The target was the Colicin D immunity protein domain-containing protein from Halobacteria.

Target sequence (residues unprefixed): MNDKDIIQKYSKLIQRFIQNETTASEFSDEYLDEFIEEDGEFSEETYEILQNMFAEAEAYCENPELRGERDIGEAELRNVATETATKLEQRLKDTDC

Starting antibody Fv (heavy chain H:, light chain L:, each numbered sequentially): VH: EVQLQQSGAELVRPGASVKLSCTASGFSVKGLLLHWVKQRPEQGLEWIGRIVMFIDLIRYAPKFQDKATITADTSSNTAYLQLSSLTSEDTAVYYCTRMRRRKRYGGVYWGQGTTLTVSS VL: DIQMTQTTSSLSASLGDRVTISCRASQDVSNYLNWYQQKPDGTVKLLIYYASNLYSGVPSRFSGSGSGTDYSLTISNLEQEDIATYFCQQTYAFPFTFGGGTKVEIK

The predicted pose of the binder on its target:
Amino acid sequence: MNDKDIIQKYSKLIQRFIQNETTASEFSDEYLDEFIEEDGEFSEETYEILQNMFAEAEAYCENPELRGERDIGEAELRNVATETATKLEQRLKDTDC
Amino acid sequence: EVQLQQSGAELVRPGASVKLSCTASGFSVKGLLLHWVKQRPEQGLEWIGRIVMFIDLIRYAPKFQDKATITADTSSNTAYLQLSSLTSEDTAVYYCTRMRRRKRYGGVYWGQGTTLTVSS
Amino acid sequence: DIQMTQTTSSLSASLGDRVTISCRASQDVSNYLNWYQQKPDGTVKLLIYYASNLYSGVPSRFSGSGSGTDYSLTISNLEQEDIATYFCQQTYAFPFTFGGGTKVEIK
Repeated sequence: MNDKDIIQKYSKLIQRFIQNETTASEFSDEYLDEFIEEDGEFSEETYEILQNMFAEAEAYCENPELRGERDIGEAELRNVATETATKLEQRLKDTDC
Repeated sequence: EVQLQQSGAELVRPGASVKLSCTASGFSVKGLLLHWVKQRPEQGLEWIGRIVMFIDLIRYAPKFQDKATITADTSSNTAYLQLSSLTSEDTAVYYCTRMRRRKRYGGVYWGQGTTLTVSS
Repeated sequence: DIQMTQTTSSLSASLGDRVTISCRASQDVSNYLNWYQQKPDGTVKLLIYYASNLYSGVPSRFSGSGSGTDYSLTISNLEQEDIATYFCQQTYAFPFTFGGGTKVEIK
């Protein structure tokens, strides 16, 4: 699996969340499971984008009373997801050339 | 076949430090996420922390933030648990484990455990 | 931190018995609840994840149930090899925490 295939897979996952087809908890669960089992080949640039989204998804905690200093809620998760989607779209344009 | 091989038993004196190791073999995936768990007799199991090895992303339980240091060597697929300023309360069996937080199951593996004895 | 309580620390049962082990969380853990078996030799294995899902390779006599704060592990037909200590664990929030364990012995 190359950079283009990887970018498209994760972009689809993220877009479902952005479009409210999955909840924040569902998105976090799916992203974590997909990334931790990932064995495809991709560039360092793409990997860094994906691992940042992994770190934020892992920090998501639904219950505000249980959030520590490094934890985030749904609003922050959606902001990071939107930023990640934008970065992945730019990466896709860069690889199509 | 995935295996988690832990280093051998340790006998150390109070005040010293020790570094325990856990080597993963049989992995075909890039992401390696390892947890450390402490078990004292009568105290049950305590989660110490975990590392996502390739991105060096580490989380500690608050109780262990000043006691434990988790590191990794990705070239050898080895995670380390360093314990400092040892006391008798650190006498325990320490496990490394690959576990999952979420509702999908995946490969879940436990090391054989390393016995640490802190004795004056 | 979420406290996990197993009020029964040990129990005795006969071969073939139905055994139920309880686990209570100090707050809702939304089924992010695992059950582990620790054999006398120290070997630890996952039995149940996400409250009720049977992990691959685990005998079907093991089952998990519950929701919210109250969870149970059931062994429907106790066998000699089931002599062990059983721990629940929540993975809803950091730090992950375990119950105190329930040791199962044969009468």

Every structure and binding outcome here came from computation, not experiment.

## Variant 1

With H:I55→V and L:Y92→F, predicted affinity came out far behind that of the starting design, which remained the current lead. H:I55 had rested against target Y47 and Q51, and L:Y92 against N63 and L66. The substitutions removed only a methylene and a hydroxyl, but the variant could not be placed reliably on the target, leaving no contacts to explain the drop.

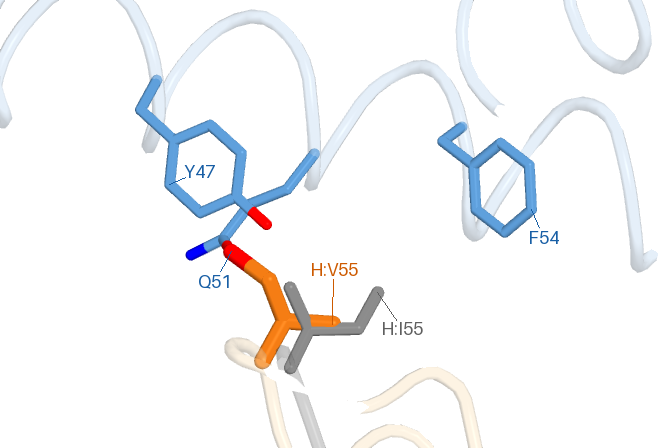
H:I55→V near target Y47, Q51 and F54, with the old side chain gray, the new one orange and target residues blue. Each close-up shows one of several predicted models, with close polar atoms joined by dashes; the text counts only contacts that most of the models share.

## Variant 2

The complex with H:S28→K and H:R50→E was modelled as less tight than the current lead's. H:K28 lay against D39, which the serine had only grazed. H:E50, however, replaced a salt bridge to E58 with a nearby like charge, a plausible source of repulsion. The H:R104 bridge to D33 and the L:F94 contact with E58 also disappeared.

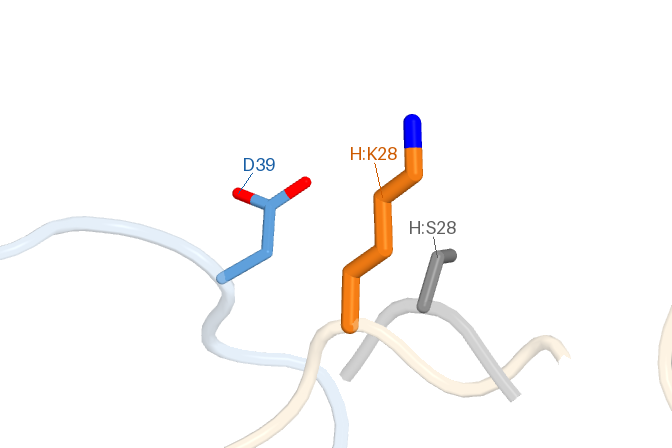
H:S28→K beside target D39.

## Variant 3

Versus the current lead, H:G31→F, H:V52→P and L:Y32→F were predicted to bind worse. H:F31 reached F35, I36, E38 and Y47, where glycine had only brushed I36. But proline gave up the valine's contact with target F54, and L:F32 lacked the hydroxyl for the hydrogen bond to D29. Those losses may have outweighed the added packing.

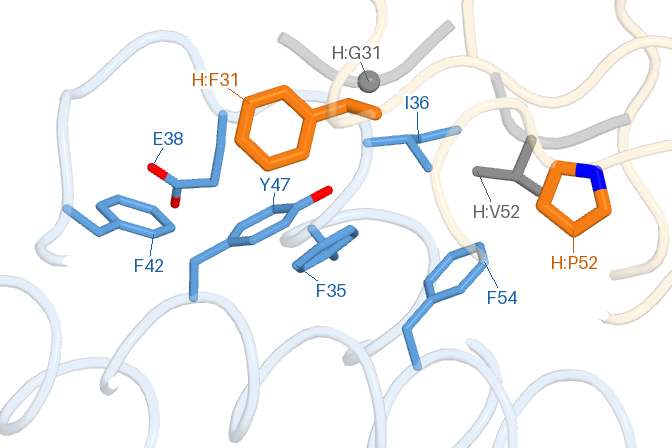
H:G31→F and H:V52→P with target F35, I36, E38, F42, Y47 and F54.

## Variant 4

H:G31→E with H:I55→H left computed affinity far below the current lead's, and no dependable binding geometry emerged. Glutamate added negative charge near I36 and its acidic neighbours, while histidine put a polar ring where isoleucine had met Y47 and Q51. Either could have been responsible.

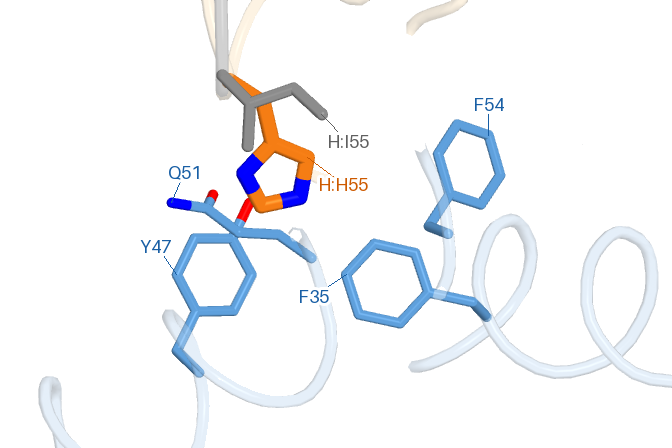
H:I55→H, laid onto the earlier design's pose, with target F35, Y47, Q51 and F54.

## Variant 5

The variant carrying H:R59→Y, L:Y32→F and L:Y92→R was expected to bind much less tightly than the current lead. Its placement was uncertain, so only the old contacts offered clues. The substitutions removed the charge that paired with D71, the hydroxyl that bonded to D29 and the ring that lay against N63 and L66.

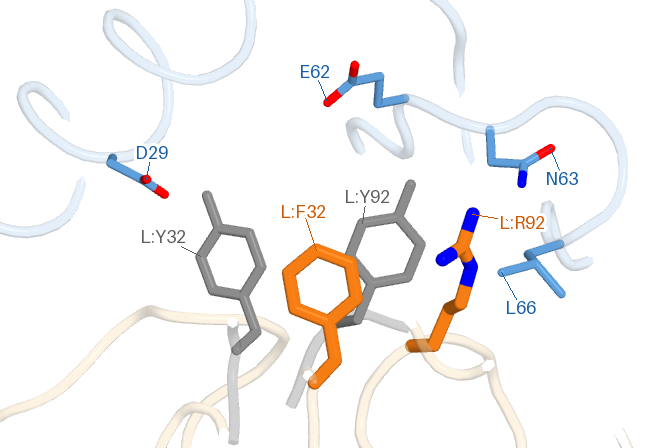
L:Y92→R and L:Y32→F with target D29, E62, N63 and L66.

## Variant 6

Against the current lead, H:V29→L with H:F54→L bound worse in the prediction. H:L54 settled against Y47, which the phenylalanine had scarcely reached, but H:L29 lost the valine's contact with E37 and held no other. The longer side chain may have fitted this part of CDR-H1 poorly.

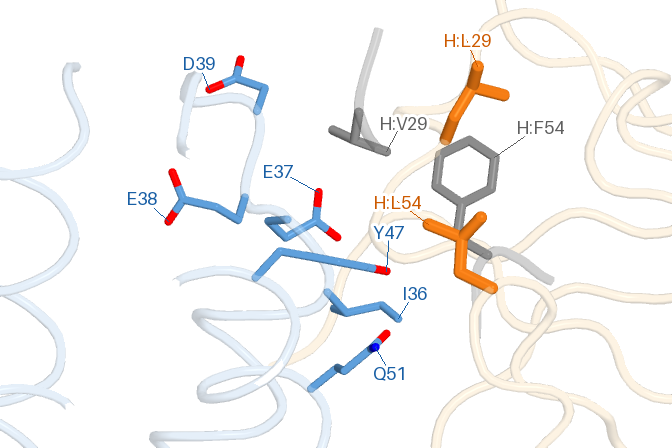
H:F54→L and H:V29→L with target I36, E37, E38, D39, Y47 and Q51.

## Variant 7

With H:K30→R, H:R100→L and H:K103→R, predicted affinity came out ahead, and this variant became the current lead. H:R30 kept the lysine's contacts with G40 and F42, lost its backbone hydrogen bond to E38 and reached Y47. In CDR-H3, H:R103 turned simple contact with D29 into a salt bridge, a pairing suited to arginine's broad guanidinium group.

H:L100 surrendered bridges to D33 and E37 without finding a stable partner. Those bridges were evidently dispensable in this combination, though no single substitution could be credited with the gain.

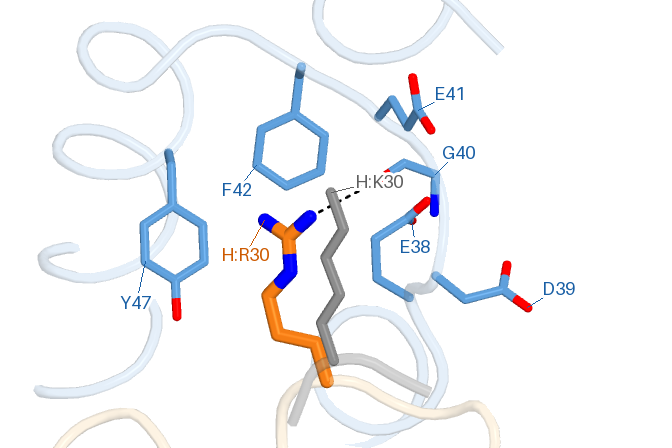
H:K30→R with target E38, D39, G40, E41, F42 and Y47.

## Variant 8

The complex with H:I58→L and H:R103→K was computed to be about as tight as that of the current lead, which was kept. Either side chain at H:58 only skimmed R70. Returning H:103 to lysine lost its bridge to D29, suggesting that this bridge alone did not account for the previous gain.

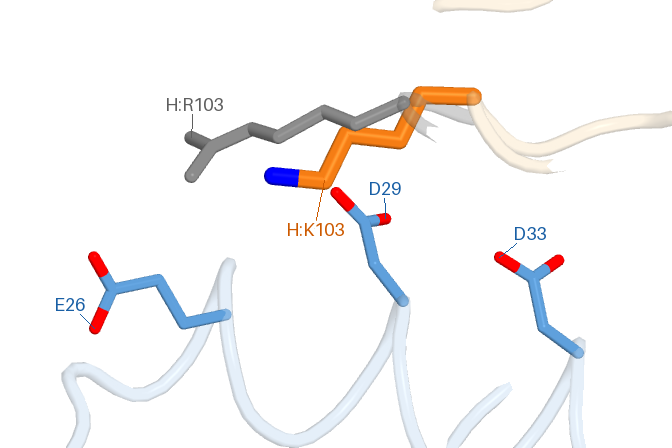
H:R103→K with target E26, D29 and D33.

## Variant 9

Versus the current lead, H:I55→L with H:R102→K was predicted to bind about equally well and was not carried forward. Leucine preserved the contact with Q51, and lysine kept the salt bridge to D29 while losing contact with D33. Both substitutions conserved side-chain chemistry, which probably explained the tolerance.

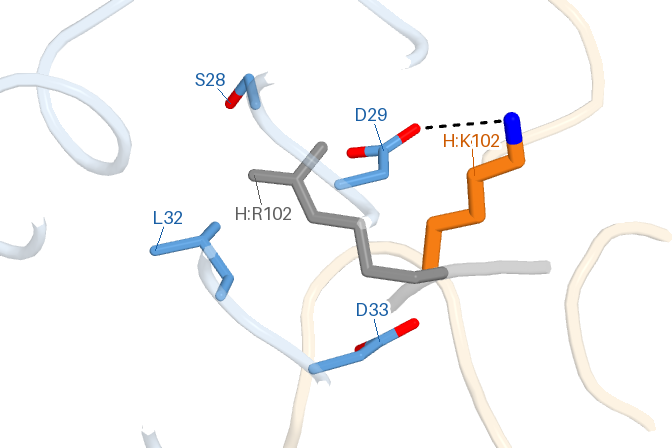
H:R102→K with target S28, D29, L32 and D33.

## Variant 10

For H:R59→F with L:Y32→K, modelled affinity fell far behind the current lead's, with no trustworthy arrangement of the complex. H:R59 had bridged E58 and D71, and L:Y32 had hydrogen-bonded to D29. As in variant 5, an aromatic ring at H:59 could not supply salt bridges, but both variants also altered L:32, so the effects were inseparable.

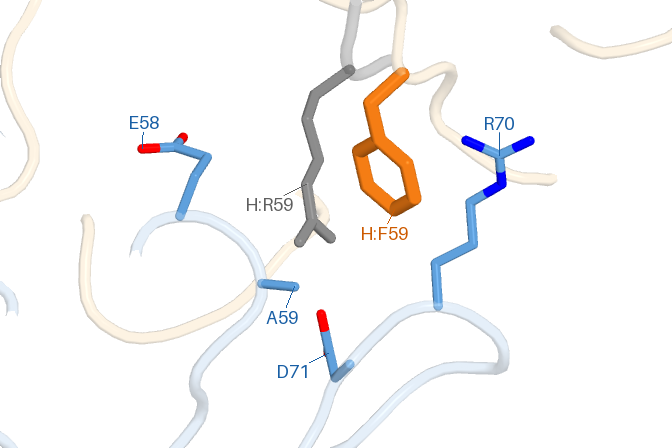
H:R59→F with target E58, A59, R70 and D71.

## Variant 11

The variant with H:V52→I and H:R102→L was predicted to bind more tightly and became the current lead. Isoleucine's extra carbon extended the CDR-H2 contact from target F54 to A55, plausibly filling that hydrophobic patch better. H:L102 lost the arginine's contacts with D29 and D33, but neighbouring H:L100 now met L32 and H:R101 hydrogen-bonded to target S28. H:R30 lost its bond to G40 and gained a bridge to E44, so the benefit may have been partly indirect.

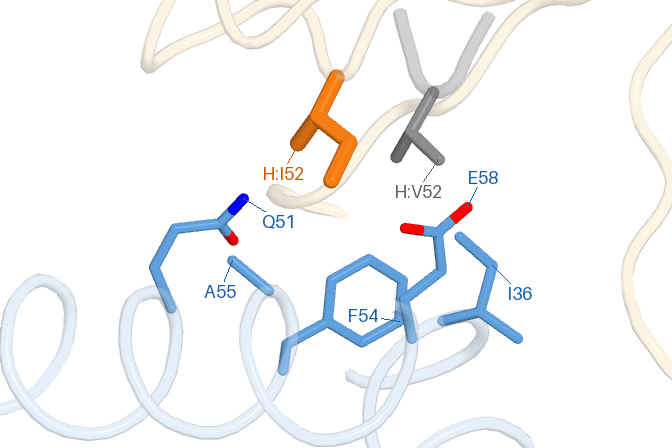
H:V52→I with target I36, Q51, F54, A55 and E58.

## Variant 12

Compared with the current lead, H:L33→R with L:Q27→Y bound far worse in the model. L:27 touched L66 before and after. H:R33 exchanged hydrophobic contact with target F54 for a salt bridge to E58, while H:L100 came away from L32 and I36, and H:R98 from I36. The new charge pair apparently could not compensate for the lost packing.

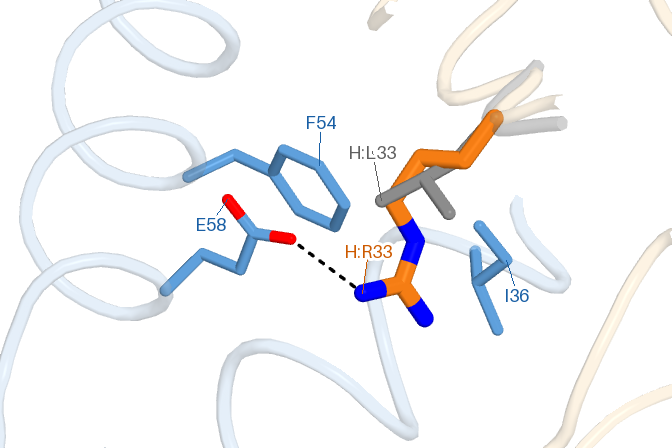
H:L33→R with target I36, F54 and E58.

## Variant 13

H:V29→S with L:F94→Y came out ahead in computed affinity, and both entered the current lead. Valine had leaned on I36, E37 and E38; serine stayed against E37 and hydrogen-bonded to the I36 backbone. L:Y94 kept the ring contact with E58 and added a hydrogen bond, while H:R59 also gained a bridge to E58. Each new hydroxyl seemed to find a partner, and either could have driven the improvement.

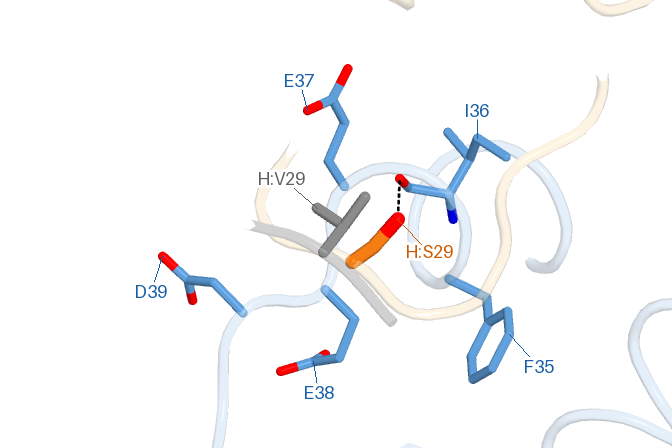
H:V29→S with target F35, I36, E37, E38 and D39.

## Variant 14

The complex with H:L57→M and H:L100→P was predicted to be far weaker than the current lead's. Methionine made firmer contact with A55, but proline lost the leucine's hold on L32 and I36. Adjacent H:R101 also lost its links to target S28 and D29, suggesting that proline's constrained backbone distorted CDR-H3.

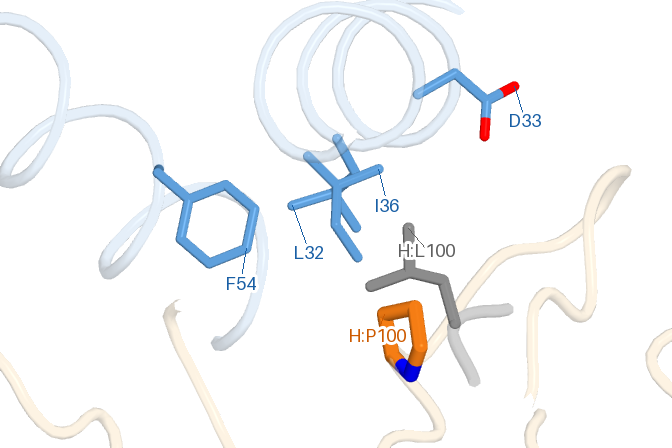
H:L100→P with target L32, D33, I36 and F54.

## Variant 15

Versus the current lead, H:S28→D with H:I52→L was expected to bind worse. Leucine met target F54 and A55 just as isoleucine had. Aspartate kept the serine's contact with D39 but brought a like charge close to it. Repulsion was the more visible explanation, although altered branching at H:52 could also have mattered.

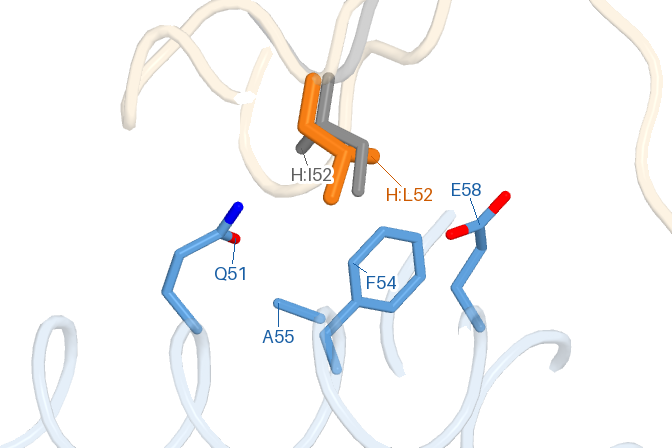
H:I52→L with target Q51, F54, A55 and E58.

## Variant 16

With H:L33→F and H:V108→D, predicted affinity trailed the current lead's by a wide margin. H:F33 kept the contact with target F54 and added I36, but H:S29 lost its bond to I36, and H:R30 its bonds to F42 and E44. The bulkier ring may have displaced CDR-H1. Neither residue at H:108 engaged the target consistently, though the added charge could have acted indirectly.

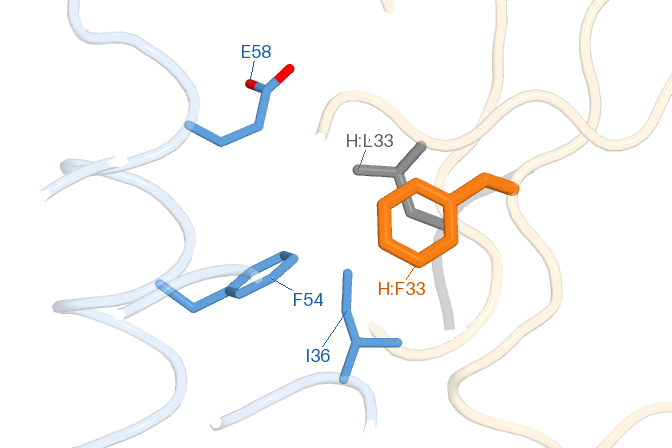
H:L33→F with target I36, F54 and E58.

## What the predictions favored

Variant 13 was the best overall, with a confidently modelled interface and far better predicted binding than the start. It carried H:V29→S, H:K30→R, H:V52→I, H:R100→L, H:R102→L, H:K103→R and L:F94→Y.

Final sequence: VH: EVQLQQSGAELVRPGASVKLSCTASGFSSRGLLLHWVKQRPEQGLEWIGRIIMFIDLIRYAPKFQDKATITADTSSNTAYLQLSSLTSEDTAVYYCTRMLRLRRYGGVYWGQGTTLTVSS VL: DIQMTQTTSSLSASLGDRVTISCRASQDVSNYLNWYQQKPDGTVKLLIYYASNLYSGVPSRFSGSGSGTDYSLTISNLEQEDIATYFCQQTYAYPFTFGGGTKVEIK

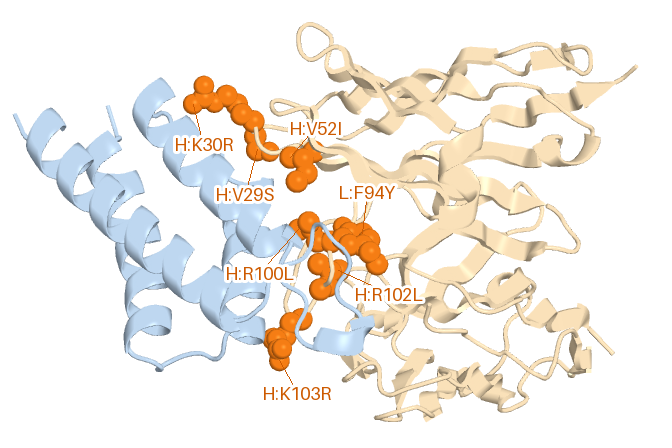
The final complex, with the target pale blue, the binder pale orange and side chains changed from the start as orange spheres.

Because substitutions always came in groups, preferences at single positions remained inferences. The predictions favored aliphatic side chains on the target's helical face: H:L33 and H:I52 at F54, H:L100 at L32 and I36, and isoleucine or leucine at H:55 beside Q51. Around these, arginines met the target's acids: H:R30 at E44, H:R50 and H:R59 at E58, H:R59 also at D71, H:R98 at E37, H:R101 and H:R103 at D29, and H:R104 at E30. Hydroxyl-bearing H:S29, L:Y32 and L:Y94 bonded to the I36 backbone, D29 and E58 respectively, while L:Y92 covered E62, N63 and L66.

The predictions argued against acidic residues at H:28 or H:50, arginine or an aromatic ring at H:33, proline at H:52 or H:100, and replacing H:R59, L:Y32 or L:Y92. Salt bridges alone were a poor guide: predicted binding improved in variants that gave them up at H:100 and H:102, and fell sharply in one that gained a bridge while losing hydrophobic contact.